Designing a minibinder against a Microbacteriaceae thioredoxin domain-containing protein

The binder covers a mostly helical surface of this thioredoxin domain-containing protein from Microbacteriaceae, where small side chains and histidines lie among lysines and arginines. All structures and binding outcomes here are predicted by computer, and none is measured.

Target sequence: MTVGRFLGTRPERGVPMSDPALVPGAALADAKVTTSDGRIVALSELLGGNPAVIHFMRTATCSACMAHGKVLGKLAEQGRLGTARVVFLTAGGAADAAQVEKVLTPPVAVAAVGADHSAFGLKRSGQFQQSATIVVDSDMVVRQATLAAMPHKSFDRVATIAAIDGMAAA

Starting binder, 75 residues: SSDRFEEEVDRLFSELFKNDNPSKKALEKQLKKVKKLAKKAKENGDDSEDFLEFLEELIDVFEEYKKAKEKKKRD

In silico complex, binder last:
């Protein structure tokens, strides 16, 4: 354990951590999400047993997040992401997912997560929601994660593609 | 890329991404700034292909947001 300001509240043996951490090796929470047509499904259902690149949007109108989504959509179309699905998650409900879908089109899938991203261990700093892009394998285990308070820094193309390539080689 | 260019980018992006729902007028100013940044990045040769691609997509996003604001105003 690294000492210093991280002393303290780590759960004792036999008690799971209160929030999942988006770090390699962690299991991603299989939370319920809402599609733009109002269906409520488990996140795993959207992934369909495939690896995935998942972006946690700061807001449904986050322009940097949208730009990341357009880049990821192109990568998917080019076959650069292998079998991985691309999923964008926004706070809110069906209407917020629909708002994002005005900009992000297939192969990028969109869903809403409710109040915020806390089920996935992401934090809010004042009024700004932490955003992230992660790679998960077909078992929803995190292989790579890029987290940032500033949304333009929440996607790393090189690291994302490296994680995808690493899963294919295994 | 040079330290000055990176500082200019960081300053611009901090301002641009403070508000996820800017007015049409603000979008027009933001779009001009991003287009100017993309031109500088191409001229300086300081950018990676990844950075230019992000800027191109951001321009597309801002154009779409601007169009949506025009449609909303008409309605």

The binder meets the target through its first and third helices and a loop. Each round makes several swaps in the binder and is compared with the baseline, the best design so far.

Round 1 swaps phenylalanine 13 to asparagine, leucine 58 to threonine and glutamate 64 to glutamine, making a far poorer predicted binder. No reliable complex emerges. The old residues cover target His152, rest on Ser63 and Ala67, and pair with Lys70, respectively, so hydrophobic contact and a salt bridge are probably lost together.

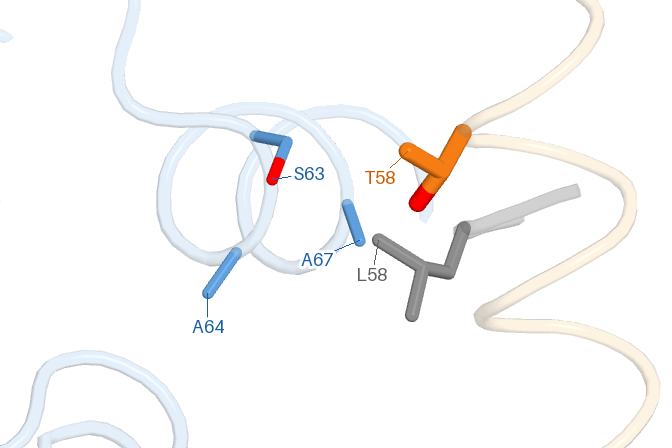
Leucine 58 to threonine, overlaid on the baseline pose near target Ser63, Ala64 and Ala67, with the old side chain gray, the new orange and target residues blue. These views use one predicted model apiece and draw its polar contacts as dashes; the text follows the consensus of the predictions, so the two can differ.

Round 2 takes phenylalanine 13 to tyrosine, aspartate 50 to lysine and aspartate 60 to asparagine, and is expected to reduce affinity sharply. The binder's placement is uncertain. Lysine puts a positive charge where Asp50 pairs with target Arg157, a plausible source of repulsion, and another acid disappears beside target Lys70.

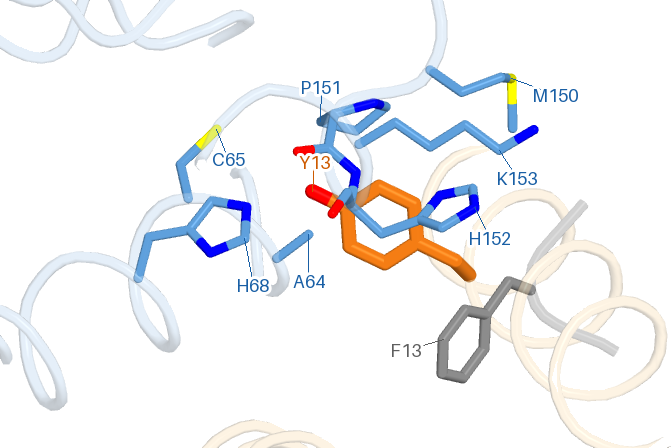
Phenylalanine 13 to tyrosine, overlaid on the baseline pose near target Ala64, His68 and His152.

In round 3, aspartate 20 to tyrosine with glutamate 57 to isoleucine greatly weakens predicted binding. The model finds no convincing arrangement. Neither replacement can keep the salt bridges the acids make with target Arg58 and Lys74.

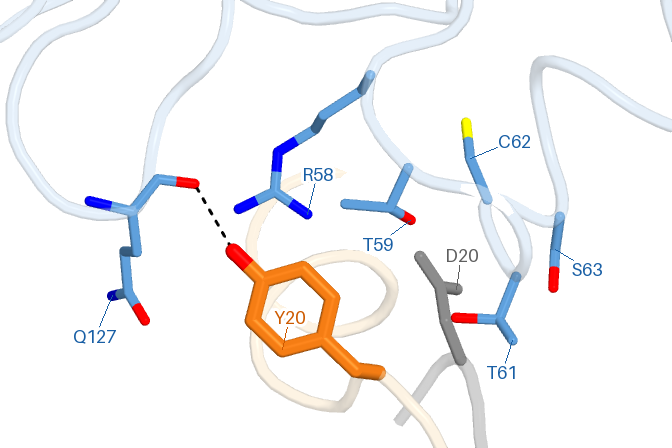
Aspartate 20 to tyrosine, near target Arg58, Thr59 and Thr61.

Round 4 combines lysine 18 to arginine, valine 61 to isoleucine and phenylalanine 62 to tyrosine, giving a poorer predicted binder. Position 18 still only grazes target Arg58, position 62 stays on Ser63, and isoleucine trades target Lys70 for Ala67. These small differences do not clearly explain the decline.

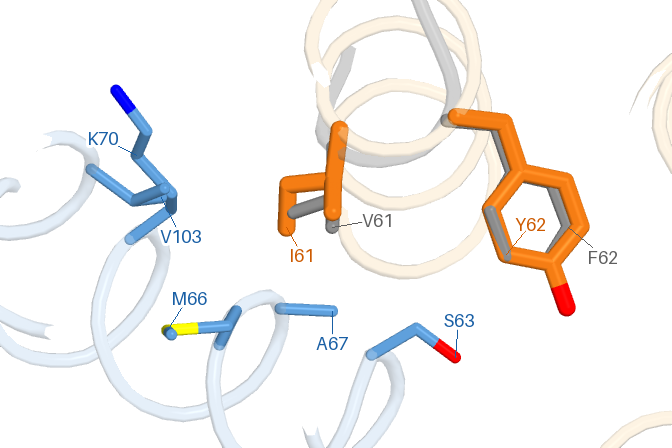
Valine 61 to isoleucine and phenylalanine 62 to tyrosine, near target Ser63, Met66 and Lys70.

Round 5 pairs aspartate 20 to tyrosine with leucine 58 to methionine, and computed affinity falls steeply. Tyrosine lies against target Arg58 but gives up the salt bridge and the hydrogen bonds to Thr59 and Thr61. Methionine adds target Ala64, while the binder's Phe17 loses its hold on Arg58, Ala64 and His152. The loop's polar anchoring seems hard to replace with bulk.

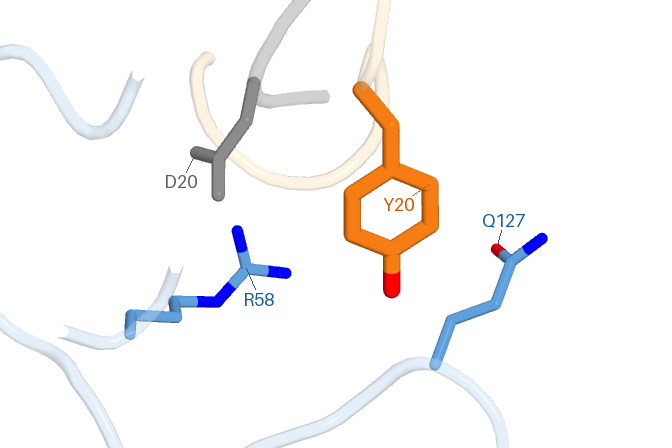
Aspartate 20 to tyrosine near target Arg58 and Gln127, with the old binder overlaid on the new pose.

In round 6, leucine 31 to isoleucine with alanine 68 to glutamine strengthens predicted binding. Position 31 has no steady target contact before or after. Glutamine reaches target Lys102, which alanine does not, and this wider footprint may be the benefit, although the swaps are not tested apart. The binder's Asp20 meanwhile lets go of target Thr59 and Cys62. Both swaps enter the baseline.

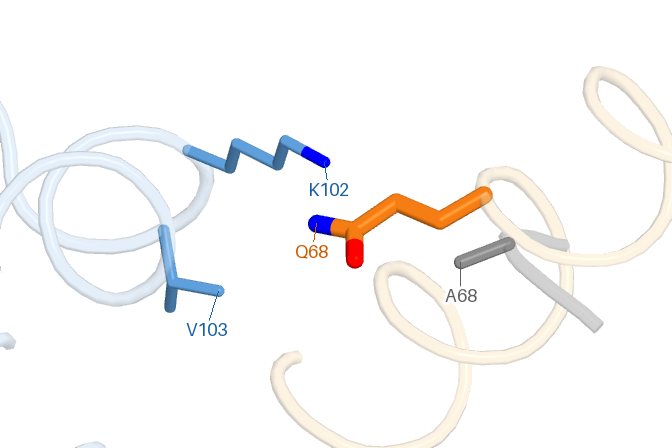
Alanine 68 to glutamine, near target Lys102 and Val103.

Round 7 swaps glutamate 57 to tyrosine and glutamate 64 to histidine, making a much poorer modelled binder. Tyrosine keeps contact with target Ala67, Lys70 and Val71 but cannot form the Lys74 salt bridge, and histidine settles on Val103. The binder's Glu53 leaves Val71 to pair with Lys74, and its Phe54 loses His152. Recruiting a neighbouring acid apparently does not compensate.

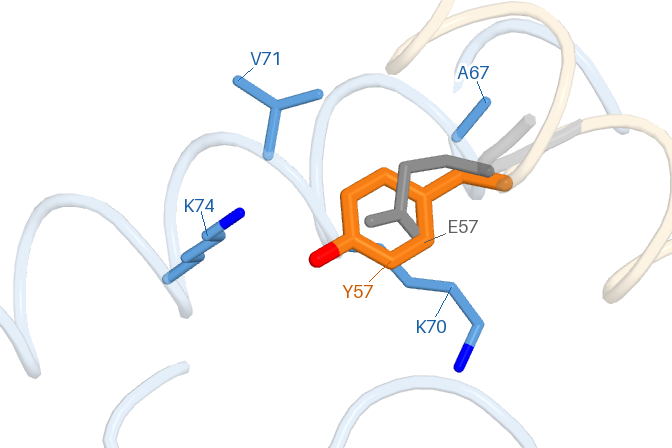
Glutamate 57 to tyrosine, near target Ala67, Lys70, Val71 and Lys74.

Round 8 brings phenylalanine 13 to asparagine, phenylalanine 17 to isoleucine and leucine 58 to phenylalanine, and is predicted to cut affinity severely. No dependable pose results. Rings are removed from target His152 and Pro151, while a new one may crowd Ser63 and Ala67.

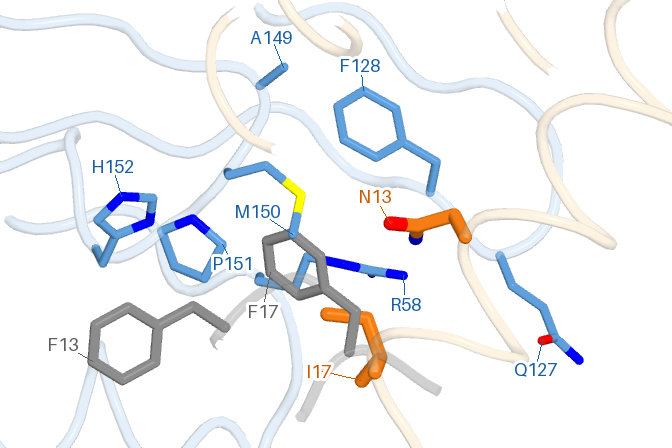
Phenylalanine 17 to isoleucine and phenylalanine 13 to asparagine, near target Arg58, Pro151 and His152.

In round 9, phenylalanine 17 to threonine, aspartate 60 to glutamate and tyrosine 65 to leucine strengthen computed binding. Position 17 moves from target Pro151 to Arg58, and glutamate only brushes Lys70. Leucine loses tyrosine's hydrogen bond to the target Thr61 backbone and makes only light contacts. Elsewhere, the binder's Phe13 gains target Ala64 and its Val61 gains Val103, so shedding two rings may let the helices seat better. All three swaps join the baseline.

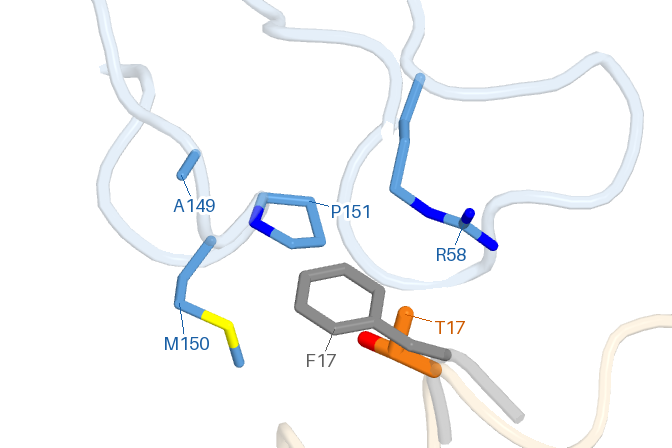
Phenylalanine 17 to threonine, near target Arg58, Met150 and Pro151.

Round 10 takes phenylalanine 13 to serine, aspartate 20 to isoleucine and glutamine 68 to serine, yielding a far poorer predicted binder. Ser13 no longer reaches target His152, Ile20 loses Arg58 and Thr61, and Ser68 hardly meets Lys102. The binder shifts, and its Asp10 loses target His152 and Lys153, suggesting that several anchors slip at once.

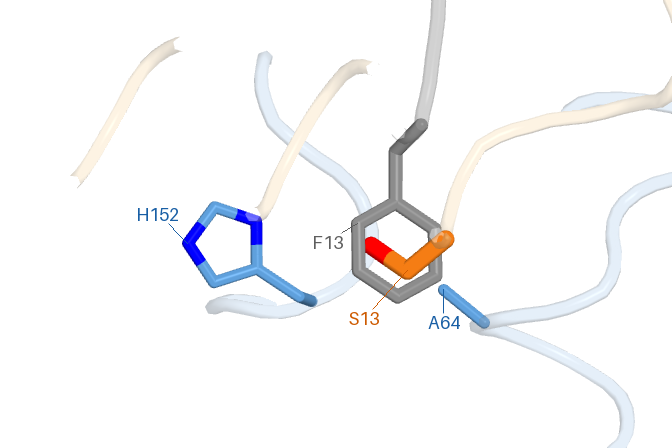
Phenylalanine 13 to serine near target Ala64 and His152, with the old binder overlaid on the new pose.

Round 11 introduces arginine 11 to lysine, phenylalanine 13 to methionine and aspartate 50 to proline, with a large expected drop in affinity. The complex cannot be modelled with confidence. Arg11 has no steady partner, so the likelier causes are the ring lost from target His152 and the proline, which removes the Arg157 salt bridge and may strain the binder's helix.

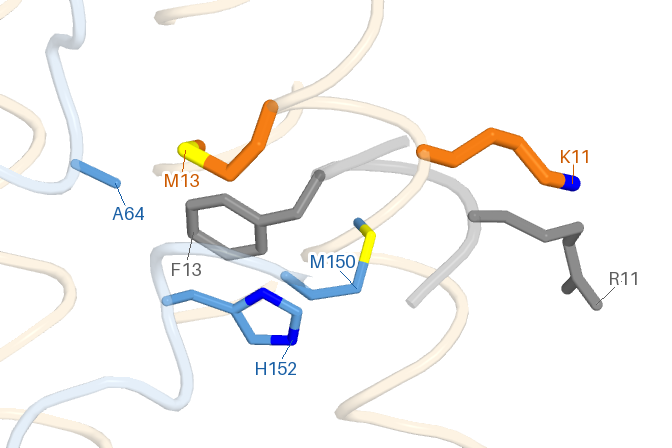
Phenylalanine 13 to methionine and arginine 11 to lysine, overlaid on the baseline pose near target Ala64, Met150 and His152.

In round 12, aspartate 50 to tryptophan, glutamate 57 to arginine and leucine 58 to valine greatly weaken modelled binding. Tryptophan touches target Arg157 without a salt bridge, arginine brings a like charge close to Lys74, and the shorter valine loses Ser63. Much of the packing survives, which points toward charge as a cause.

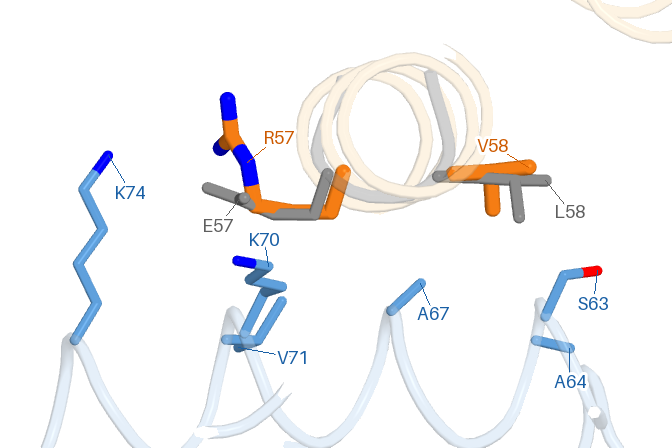
Glutamate 57 to arginine and leucine 58 to valine, near target Ser63, Ala67 and Lys74.

Round 13 swaps aspartate 20 to proline and leucine 58 to phenylalanine, producing a much poorer predicted binder. Proline retains the backbone hydrogen bond to target Thr61 but not the Arg58 salt bridge. Phenylalanine adds target Ala64 to leucine's contacts, yet the extra coverage does not appear to offset the missing charge.

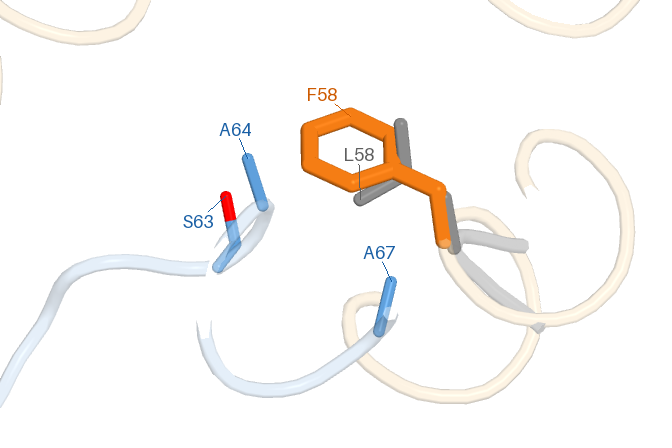
Leucine 58 to phenylalanine, near target Ser63, Ala64 and Ala67.

Round 14 combines aspartate 50 to glycine, glutamate 57 to aspartate and glutamine 68 to arginine, and should, by prediction, reduce affinity sharply. Glycine all but abandons target Arg157, and arginine sets a positive charge beside Lys102. Aspartate still pairs with target Lys74 but misses Val71, so length may matter here as well as charge.

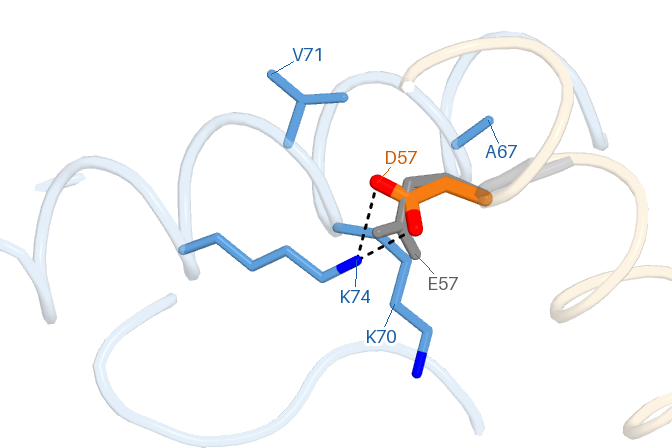
Glutamate 57 to aspartate, near target Ala67, Lys70, Val71 and Lys74.

In round 15, valine 9 to glutamine, phenylalanine 13 to leucine and valine 61 to isoleucine greatly weaken predicted binding. Isoleucine keeps valine's partners, but Leu13 loses target His152 and position 9 drifts from His152 toward Val71. The binder repositions, breaking the bonds from its Asp10 to His152 and its Asp50 to Arg157. The Phe13 ring may help hold the helices in register.

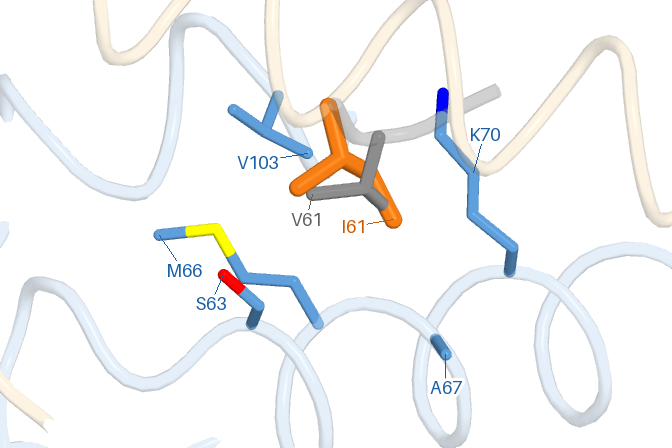
Valine 61 to isoleucine, near target Ser63, Met66, Ala67, Lys70 and Val103.

Round 16 takes phenylalanine 54 to aspartate, leucine 58 to threonine and glutamine 68 to phenylalanine, making a far poorer computed binder. No trustworthy pose is found. Phe54 spans target Ala64, Ala67, His68 and His152, and burying a charge there, beside a smaller, more polar residue 58, is probably costly.

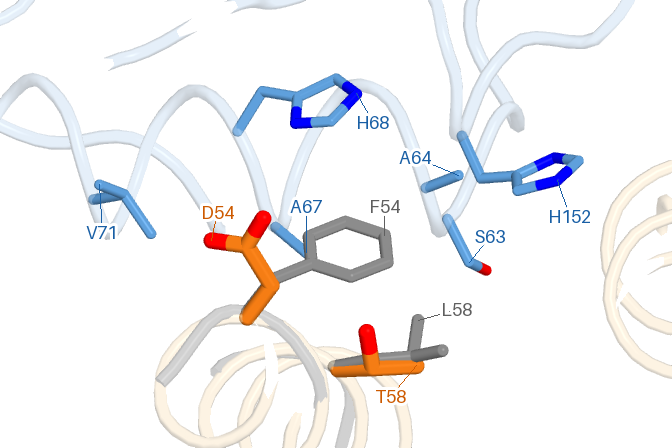
Phenylalanine 54 to aspartate and leucine 58 to threonine, overlaid on the baseline pose near target Ala64, Ala67, His68 and His152.

Round 17 brings phenylalanine 54 to isoleucine, phenylalanine 62 to leucine and glutamate 64 to glutamine, and predicted affinity falls steeply. Isoleucine retains only target His152, leucine leaves Ser63, and glutamine loses the Lys70 salt bridge. The binder moves, suggesting that greasy side chains also need enough size to fill this site.

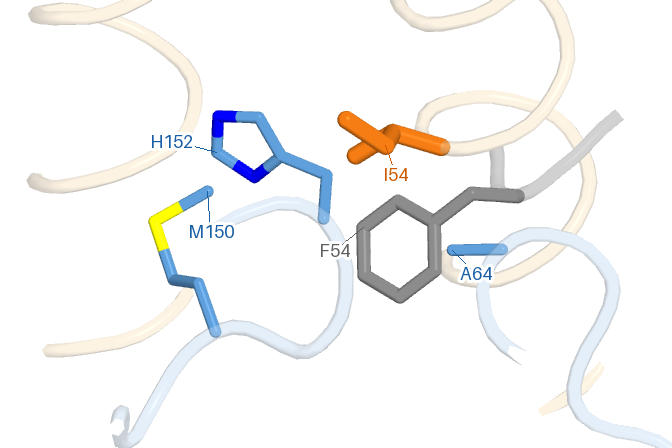
Phenylalanine 54 to isoleucine near target Ala64, Met150 and His152, with the old binder overlaid on the new pose.

In round 18, valine 61 to tryptophan with glutamate 64 to tyrosine greatly weakens expected binding. The binder has no clear placement. Valine nestles among target Ser63, Met66, Ala67, Lys70 and Val103, where tryptophan probably does not fit, and tyrosine forfeits the Lys70 salt bridge.

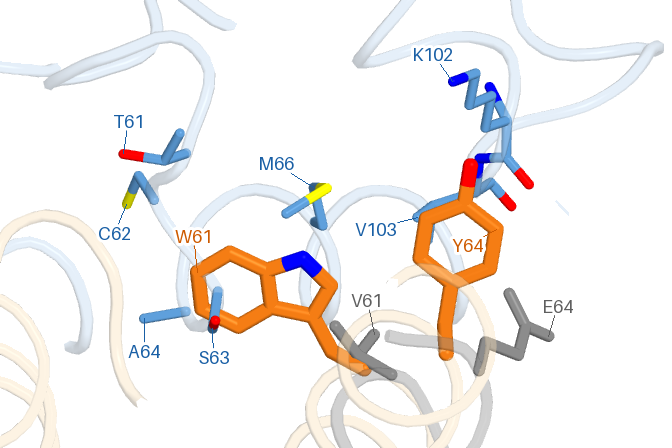
Valine 61 to tryptophan and glutamate 64 to tyrosine, overlaid on the baseline pose near target Ser63, Met66 and Val103.

The best design is the round 9 baseline, carrying Thr17, Ile31, Glu60, Leu65 and Gln68. Its interface is confidently modelled, and it is predicted to bind better than the start.

Final binder: SSDRFEEEVDRLFSELTKNDNPSKKALEKQIKKVKKLAKKAKENGDDSEDFLEFLEELIEVFEELKKQKEKKKRD

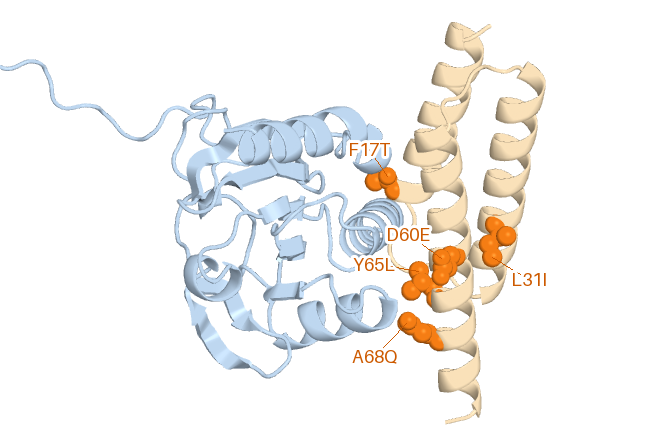
The final complex, with the target pale blue, the binder pale orange and side chains that differ from the start as orange spheres.

Since swaps always come in groups, each positional preference is an inference. The predictions favor a closely fitted hydrophobic centre: binder Phe13 and Phe54 against target Ala64 and His152, Leu58 on Ser63 and Ala67, and a compact Val61 between Met66 and Val103. Around it they favor acids facing the target's positive charges, with binder Asp10 at Lys153, Asp20 at Arg58, Asp50 and Glu53 at Arg157, Glu57 at Lys74 and Glu64 at Lys70. At the edges, they favor a neutral, polar Gln68 reaching target Lys102, and rings at binder positions 17 and 65 appear dispensable. They argue against removing those acids, placing positive charges opposite the target's own, shrinking the central phenylalanines or adding bulk at binder positions 58 and 61.